The target is a polymerase beta nucleotidyltransferase domain-containing protein from Methanosarcinales: MKKIMGHGKSSGGDTIKQRAHPKPLSADEILAEVAGIVARHLPDARIFLFGSRAKGDARETSDFDIAVDAGSKISLGVIARIKDEIDELRTLKSIDIIDLNRVNPEFKTIIRKSRVTIYDRGKNAT

The starting design is an antibody Fv, with VH and VL each numbered sequentially: VH: QVQLVQSGAEVKKPGASVKVSCKASGYTFTNYAMHWVRQAPGQGLEWMGYIIPALGFTSYHQNFKDRVTMTRDTSISTAYMELSRLRSDDTAVYYCARTLFGLIGSEPFAIWGQGTTVTVSS VL: DIVMSQSPSSLSASVGDRVTITCKSSQSLKLLHFPENFLAWYQQKPGKSPKLLIYWASTRASGVPDRFSGSGSGTDFTLTISSLQPEDFATYYCQQNLSGHTFGQGTKLEIK

Predicted starting complex, target first:
């Protein structure tokens, strides 16, 4: 009794009953959920959007490029756990997470010039 | 002091366009999203969309998507909202509003401009 | 759009009264991982711009008197004024900011 049967991929005859889908997350909802996931693991981290979404040329199907600044390098185990939780979000869009303290200084400078902050707990504290 | 100062009242005919300006001072203009909200006489508040000034990225409510253009000029810390093909039911006070924390569409509005009255009549 | 319904549409009260205004959303304003509800309250006096009172359902904005409080979660939210003052005569709006922005229709608070 260790088997769980999936739903939703059954034959097409009764697809209406099996097609009640929750709405996928919007771009703003994705960013908020990512902020929540990261903040749970890294309460003091600052979270930034960069790349195509940060440059204003994004489409609904474009990747989200997220940079996290925890003040020091994030352990690889923590970043992997964050990525696993983000992969479970209800979206078809790819979400890329990078540790801003693991990129080379030139790339860090480029990100800082074109980024948009999506979470900074220090700004909201006191 | 943080302040949003909007352009003066406008009187327009149906079919015309209006462009309202919103000049920011007292803070770093590019750190905060700018939203636009309107209020018809005796009515509630209606959100129109936003711009991220650092990027020029815009997001519009579907009711305005084909008639509104939001722009900015970062060199003078000014946001603009242009509404085209005006109708009499576009008569309203138009507000610019800055986000509380700075960054994205899912934020409350902490700082408001004084409002710009736009009257559309034949 | 997420529909926001305020109750009552208007309310008369006396100075010193406890006043309660409710706001209901057509869907939850709480995401799974983000810790706060995407609900704000504004005060607007005639001829003036709105003023932010409460955000994230229960957090008072800077400079807002502590007689103003917000509560609720998910779809049901409440603004409370614990002891009404003469300067609190205004129209009050709730706002969802989860998916775009939608305002309630407003509650006009009048002095008896």
């Amino acid at each position: 009794m260790k088997k769980i049967m999936g739903h939703g991929k059954s034959s097409g005859g009764d697809t209406i009953k099996q097609r009640a889908h929750p709405k996928p997350l919007s771009a703003d909802e994705i960013l908020a959920e990512v902020a929540g996931i990261v903040a749970r693991h890294l309460p003091d981290a600052r979270i930034f959007l960069f790349g195509s979404r940060a440059k204003g040329d994004a489409r609904e199907t474009s990747d989200f490029d997220i940079a996290v600044d925890a003040g020091s390098k994030i352990s690889l185990g923590v970043i992997a756990r964050i990525k696993d939780e983000i992969d479970e979000l209800r979206t078809l869009k790819s979400i890329d997470i990078i540790d801003l303290n693991r990129v080379n200084p030139e790339f860090k400078t480029i990100i800082r010039k074109s980024r948009v902050t999506i979470y900074d707990r220090g700004k909201n504290a006191t | 002091q943080v302040q949003l100062v909007q352009s003066g009242a406008e009187v327009k005919k149906p079919g015309a366009s209006v462009k309202v300006s919103c000049k920011a001072s007292g803070y770093t203009f590019t750190n905060y999203a700018m939203h636009w909200v309107r209020q018809a006489p005796g009515q509630g508040l209606e959100w129109m969309g936003y711009i991220i000034p650092a990027l020029g990225f815009t997001s519009y409510h579907q009711n305005f998507k084909d008639r509104v253009t939001m722009t900015r000029d970062t060199s003078i810390s000014t946001a603009y909202m242009e509404l085209s093909r005006l109708r009499s039911d576009d008569t309203a006070v138009y507000y610019c509003a800055r986000t509380l924390f700075g960054l994205i569409g899912s934020e409350p509005f902490a700082i408001w401009g004084q409002g710009t009255t736009v009257t559309v009549s034949s | 759009d997420i529909v926001m319904s305020q109750s009552p549409s208007s309310l008369s009260a006396s100075v010193g009264d406890r006043v309660t205004i409710t706001c209901k959303s057509s869907q939850s304003l709480k995401l799974l991982h983000f810790p706060e509800n995407f609900l704000a309250w504004y005060q607007q006096k005639p001829g003036k711009s709105p003023k932010l009172l409460i955000y994230w359902a229960s957090t008072r904005a800077s400079g807002v008197p502590d007689r103003f409080s917000g509560s609720g979660s998910g779809t049901d939210f409440t603004l409370t004024i614990s002891s009404l003052q003469p300067e609190d005569f205004a129209t009050y709006y709730c706002q969802q900011n989860l998916s775009g922005h939608t305002f309630g229709q407003g509650t006009k608070l009048e002095i008896k």

Every structure and binding outcome here is computed, and nothing has been measured.

We begin with VH Gly105 to Lys, in CDR-H3, where the glycine just grazes target Asp28. Binding by this variant is predicted to trail far behind the start, which remains our working design. The model cannot place the variant confidently. Lysine might seem a natural partner for aspartate, but the loop may need glycine's small size or flexibility.

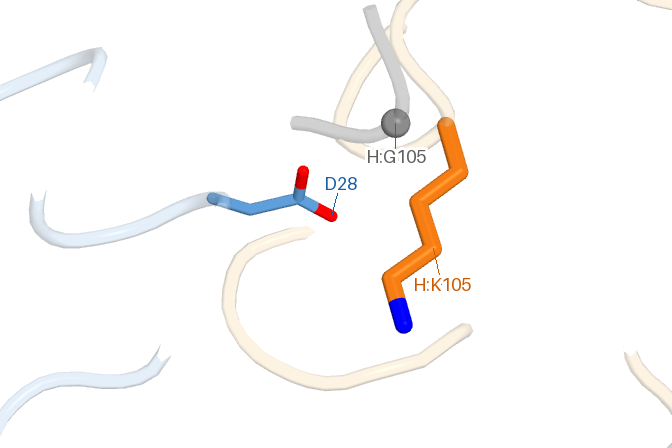
VH Gly105 to Lys beside target Asp28, with the old side chain gray, the new one orange and the target's residues blue. Each close-up shows one of several predicted models, with close polar atoms joined by dashes; the description keeps to bonds found in a majority of the models.

Next comes VL Leu31 to Val, in CDR-L1. The leucine rests against target Glu29 and Glu33. The prediction is that this is probably a worse binder, so leucine stays. No reliable pose emerges, though valine may be too short to cover the carbon stems of those glutamates.

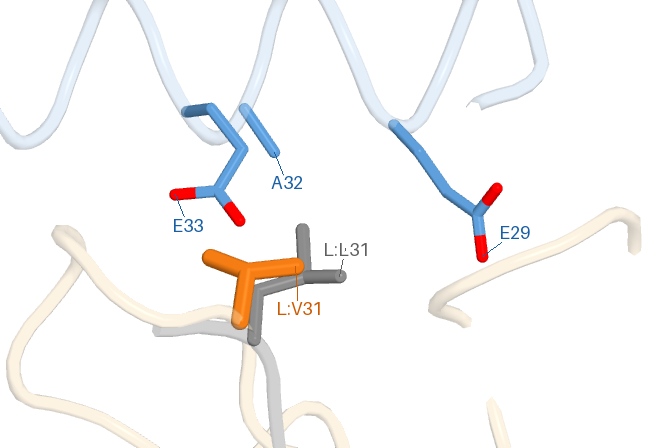
VL Leu31 to Val, with target Glu29, Ala32 and Glu33.

Now take two CDR-H3 substitutions together, VH Leu100 to Val and VH Ser106 to Leu. The leucine has no consistent target contact, and the serine only brushes target Asp28. The likely effect is that predicted binding gets stronger, and this becomes the working design. Valine meets target Ala125, and the new leucine lies against Asp28. The pose shifts, with VH Phe101 reaching target Asp120 and VH Leu103 leaving target Val116. Added packing may explain the gain, but neither substitution can take sole credit.

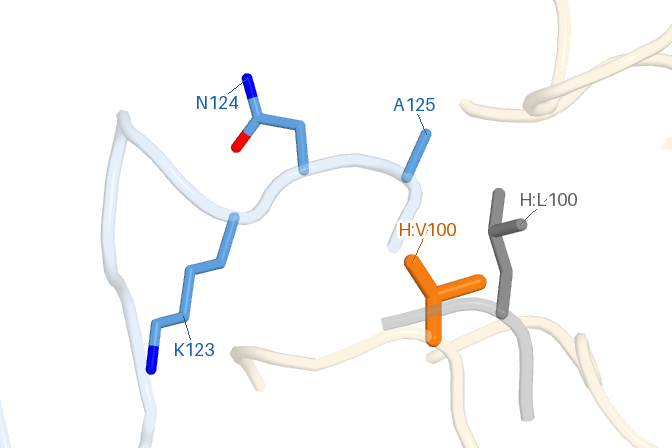
VH Leu100 to Val, with target Lys123, Asn124 and Ala125.

In CDR-H1 we have VH Asn31 to Asp. The asparagine skims target Arg115, Val116 and Thr117. This variant's modelled binding surpasses that of the working design, so we carry it forward. The aspartate holds no steady contact, leaving the gain without a direct explanation. One possibility is longer-range attraction between its negative charge and target Arg115.

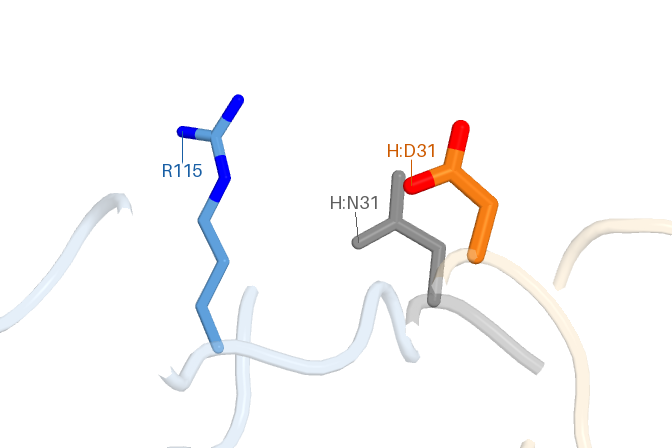
VH Asn31 to Asp, with target Arg115.

Back in CDR-H3, consider VH Leu106 to Ser with VH Phe109 to Leu. Leu106 leans on target Asp28, while Phe109 makes no lasting target contact. By prediction, this is probably a weaker binder, and we keep neither change. Serine only grazes target Asp28 and Glu29, and the new leucine finds no steady partner. VH Tyr50 gains packing against Asp28, but VL His33 loses its hydrogen bond to target Arg40. Reduced packing at VH position 106 is a plausible cause, though it is not isolated.

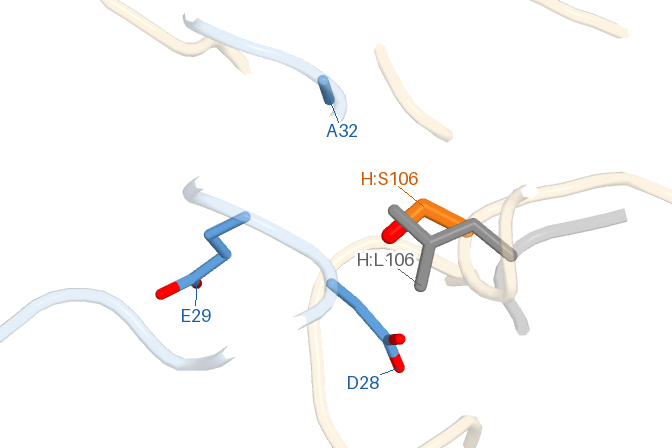
VH Leu106 to Ser, with target Asp28, Glu29 and Ala32.

Another variant pairs VH Leu106 to Ser with VH Phe57 to Tyr, in CDR-H2. Again the leucine sits on target Asp28, and the phenylalanine has no stable target contact. The expected effect is that binding gets weaker, so the working design stands. Tyrosine adds no steady contact, and serine scarcely reaches Asp28. Two setbacks sharing this serine suggest that the leucine matters, although each includes a second substitution.

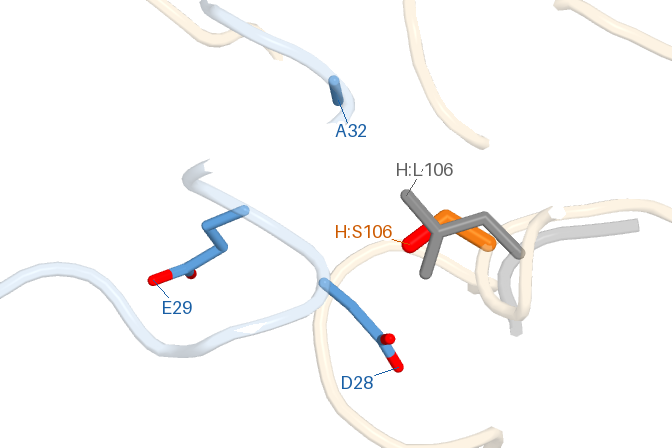
VH Leu106 to Ser in this pairing, with target Asp28, Glu29 and Ala32.

We turn to VH Asp31 to Asn with VL His33 to Arg. The aspartate has no firm target contact. The histidine, in CDR-L1, nestles against target Glu33, Gly36 and Ile37, with a backbone hydrogen bond to Glu33 and another hydrogen bond to Arg40. Predicted binding falls short of the working design's, and both changes are dropped. In a shifted pose, asparagine brushes target Arg115. Arginine keeps the Glu33 and Ile37 contacts and reaches target Leu89, but loses Gly36 and Arg40. A positive charge near Arg40 may be unwelcome, though removing the aspartate could also contribute.

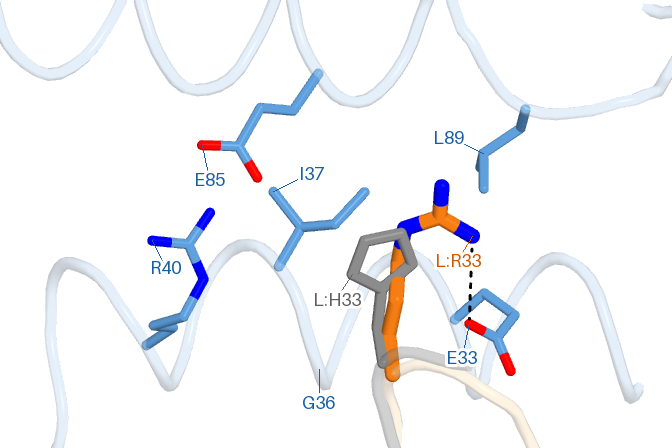
VL His33 to Arg, with target Glu33, Gly36, Ile37, Arg40 and Leu89.

What about VH Leu103 to Ile together with VL Leu31 to Ile? The first leucine, in CDR-H3, touches target Ile118, and the second covers target Glu29 and Glu33. The model marks this as probably a far worse binder, so both leucines stay. The VH isoleucine meets target Val116, and the VL isoleucine meets Ala32 and Glu33. Nearby, VL Phe34 loses its packing against target Ala32 and Ala35 and its backbone hydrogen bond to Glu33. Branching close to the backbone may disturb CDR-L1, which would fit the earlier valine result, but we cannot separate the two substitutions.

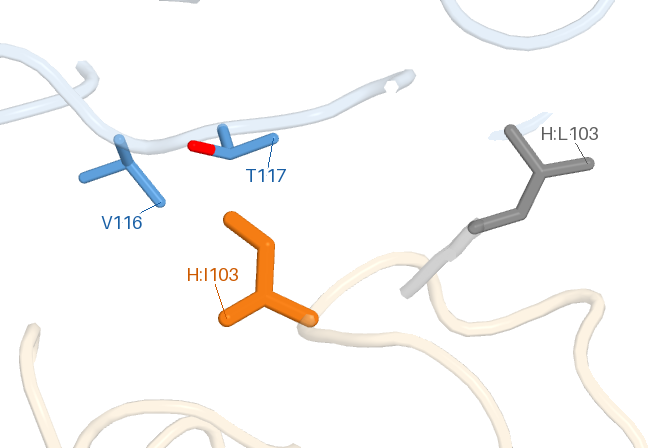
VH Leu103 to Ile, with target Val116 and Thr117 and the old binder laid onto the new pose.

Next is VH Ile104 to Pro, in CDR-H3, where isoleucine contacts target Leu31 and Ile118. The predicted effect is that binding gets stronger, and proline joins the working design. It keeps only the Ile118 contact. Elsewhere, VH Tyr50 settles against target Asp28 and VH Leu55 against target Leu49 and Phe50, while VL Phe34 leaves target Tyr119. Proline restricts the backbone, and may hold the loop in a shape that lets CDR-H2 sit better.

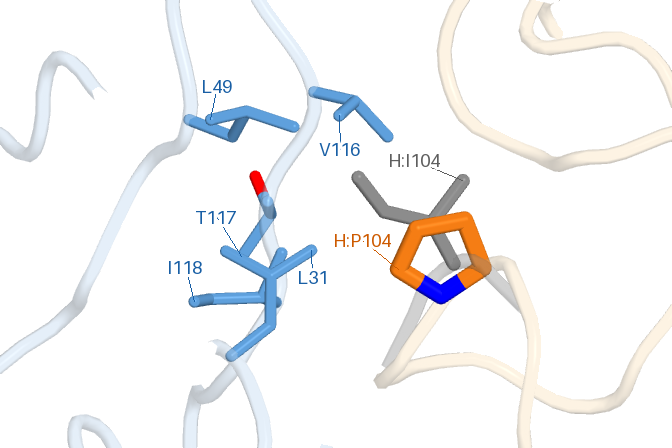
VH Ile104 to Pro, with target Leu31, Leu49 and Ile118.

Now we see VH Asp31 to Asn on its own. At this point the aspartate lightly touches target Val116. Computed binding trails that of the working design, so aspartate stays. Asparagine skims target Lys113 and Val116, and the pose moves. VH Leu103 and Leu106 gain packing, but VH Tyr50 loses target Asp28 and VH Ile52 loses target Val116. The comparison favors aspartate in both directions, possibly because of the target's nearby positive charges.

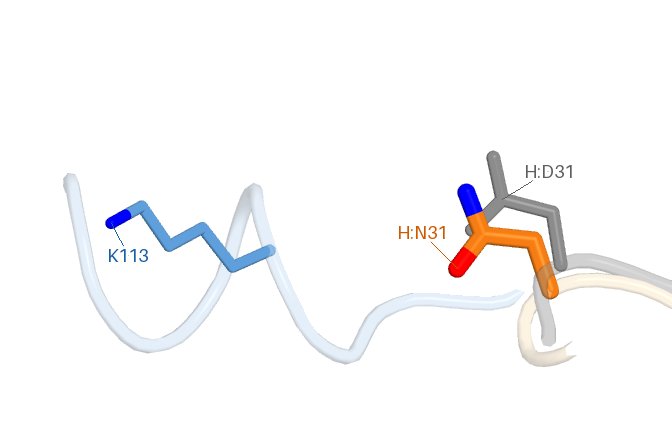
VH Asp31 to Asn, with target Lys113 and the old binder laid onto the new pose.

In CDR-L1, take VL Phe34 to Arg. The phenylalanine lies over target Ala32 and Ala35 and makes a backbone hydrogen bond to Glu33. This is probably a much worse binder, according to the prediction, and we retain phenylalanine. There is no trustworthy pose to inspect, but two alanines offer a nonpolar patch that presumably suits a ring better than a flexible, charged side chain.

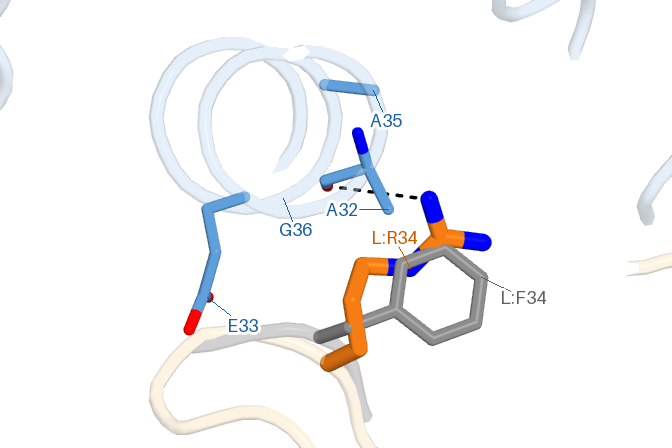
VL Phe34 to Arg, with target Ala32, Glu33, Ala35 and Gly36.

In CDR-H2, we combine VH Tyr50 to Arg and VH Leu55 to Tyr. Tyr50 presses against target Asp28 and hydrogen-bonds to it, while Leu55 contacts target Leu49 and Phe50. The likely effect is weaker modelled binding, so neither is kept. Arginine forms a salt bridge with Asp28. The new tyrosine hydrogen-bonds to the backbone of target Arg53 and rests on Gly56. As the pose shifts, VL Phe34 regains target Tyr119, but VH Phe101 loses target Thr117 and Asp120. The new polar contacts apparently do not repay the lost packing.

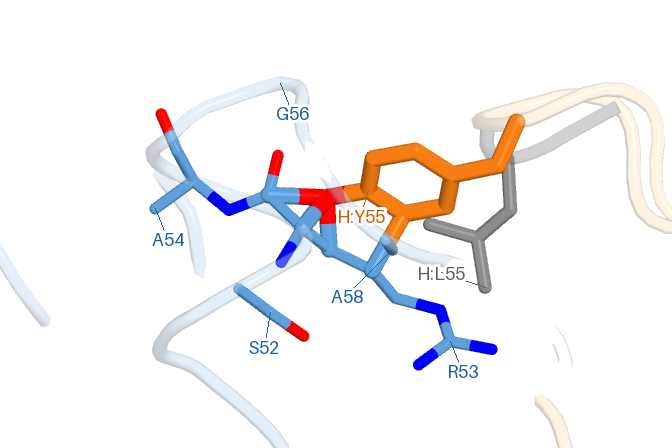
VH Leu55 to Tyr, with target Arg53 and Gly56 and the old binder laid onto the new pose.

Consider VH Gly105 to Arg, where the glycine still just reaches target Asp28. Binding is predicted to lag far behind the working design's, and glycine remains. Arginine does pack against Asp28 and form a salt bridge with it, but the pose changes. Although VH Leu103 and VL Phe34 gain contacts, VH Tyr50 loses its hold on Asp28 and VH Leu55 leaves target Leu49. Together with the lysine result, this suggests that a long, positive side chain fits poorly here, even beside an opposite charge.

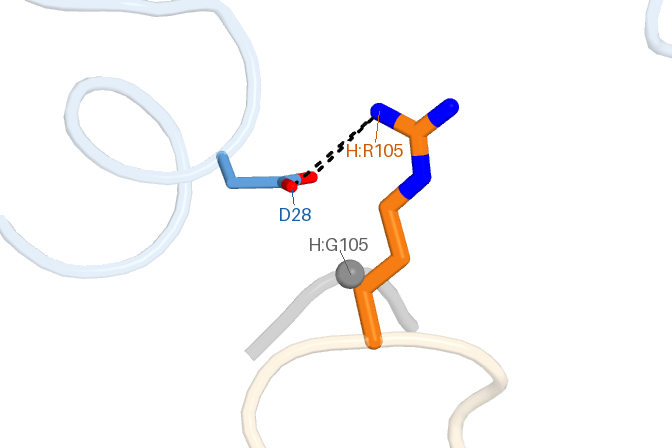
VH Gly105 to Arg, with target Asp28.

Then there is VL Leu31 to Lys, replacing the leucine that spans target Glu29 and Glu33. The computed verdict is probably a far poorer binder, and leucine stays. No dependable pose is found. Given the valine and isoleucine variants, the site seems to reward leucine's particular nonpolar shape more than a complementary charge.

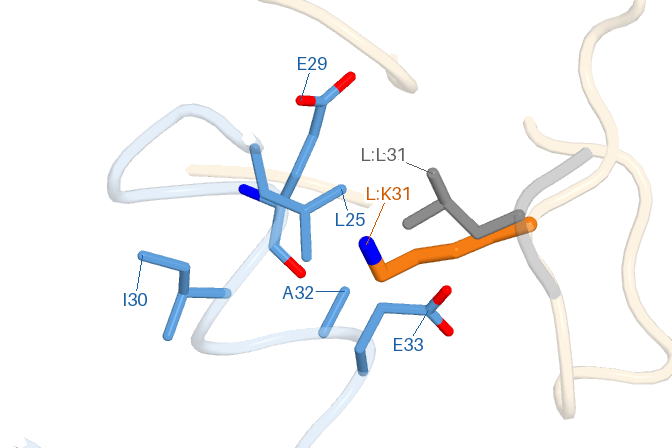
VL Leu31 to Lys, with target Glu29, Ala32 and Glu33 and the variant laid onto the earlier design's pose.

The best design overall carries VH Asn31 to Asp, Leu100 to Val, Ile104 to Pro and Ser106 to Leu, with VL unchanged. It is predicted to bind far better than the start, with moderate confidence in its interface.

Its sequence is: VH: QVQLVQSGAEVKKPGASVKVSCKASGYTFTDYAMHWVRQAPGQGLEWMGYIIPALGFTSYHQNFKDRVTMTRDTSISTAYMELSRLRSDDTAVYYCARTVFGLPGLEPFAIWGQGTTVTVSS VL: DIVMSQSPSSLSASVGDRVTITCKSSQSLKLLHFPENFLAWYQQKPGKSPKLLIYWASTRASGVPDRFSGSGSGTDFTLTISSLQPEDFATYYCQQNLSGHTFGQGTKLEIK

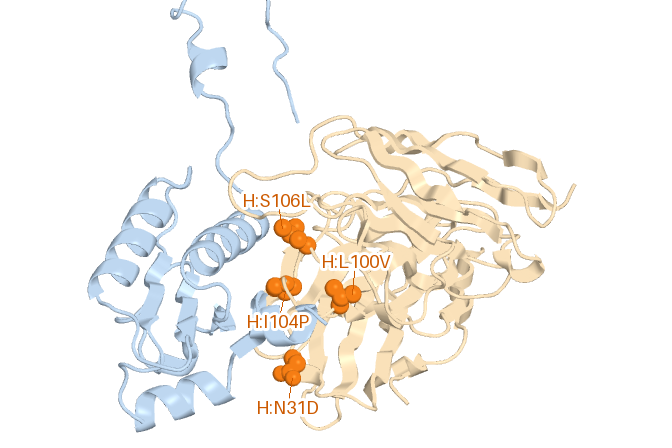
The whole final complex, with the target pale blue, the binder pale orange and side chains that differ from the start as orange spheres.

So what does this target want? Along its helical stretch from Asp28 to Arg40, the predictions favor leucine at VL 31, a hydrogen-bonding histidine at VL 33 and an aromatic ring at VL 34. Around target Asp28 they favor VH Tyr50 and Leu106, the latter adopted together with VH Val100. VH Leu55, Phe101 and Leu103 supply further packing, though none is tested alone. They also favor proline at VH 104, glycine at VH 105 and a negative charge at VH 31.

The predictions argue against valine or isoleucine at VL 31, and against adding lysine or arginine simply because the target helix is acidic. Every variant that introduces one of those positive residues is predicted to bind worse, even when it forms a salt bridge.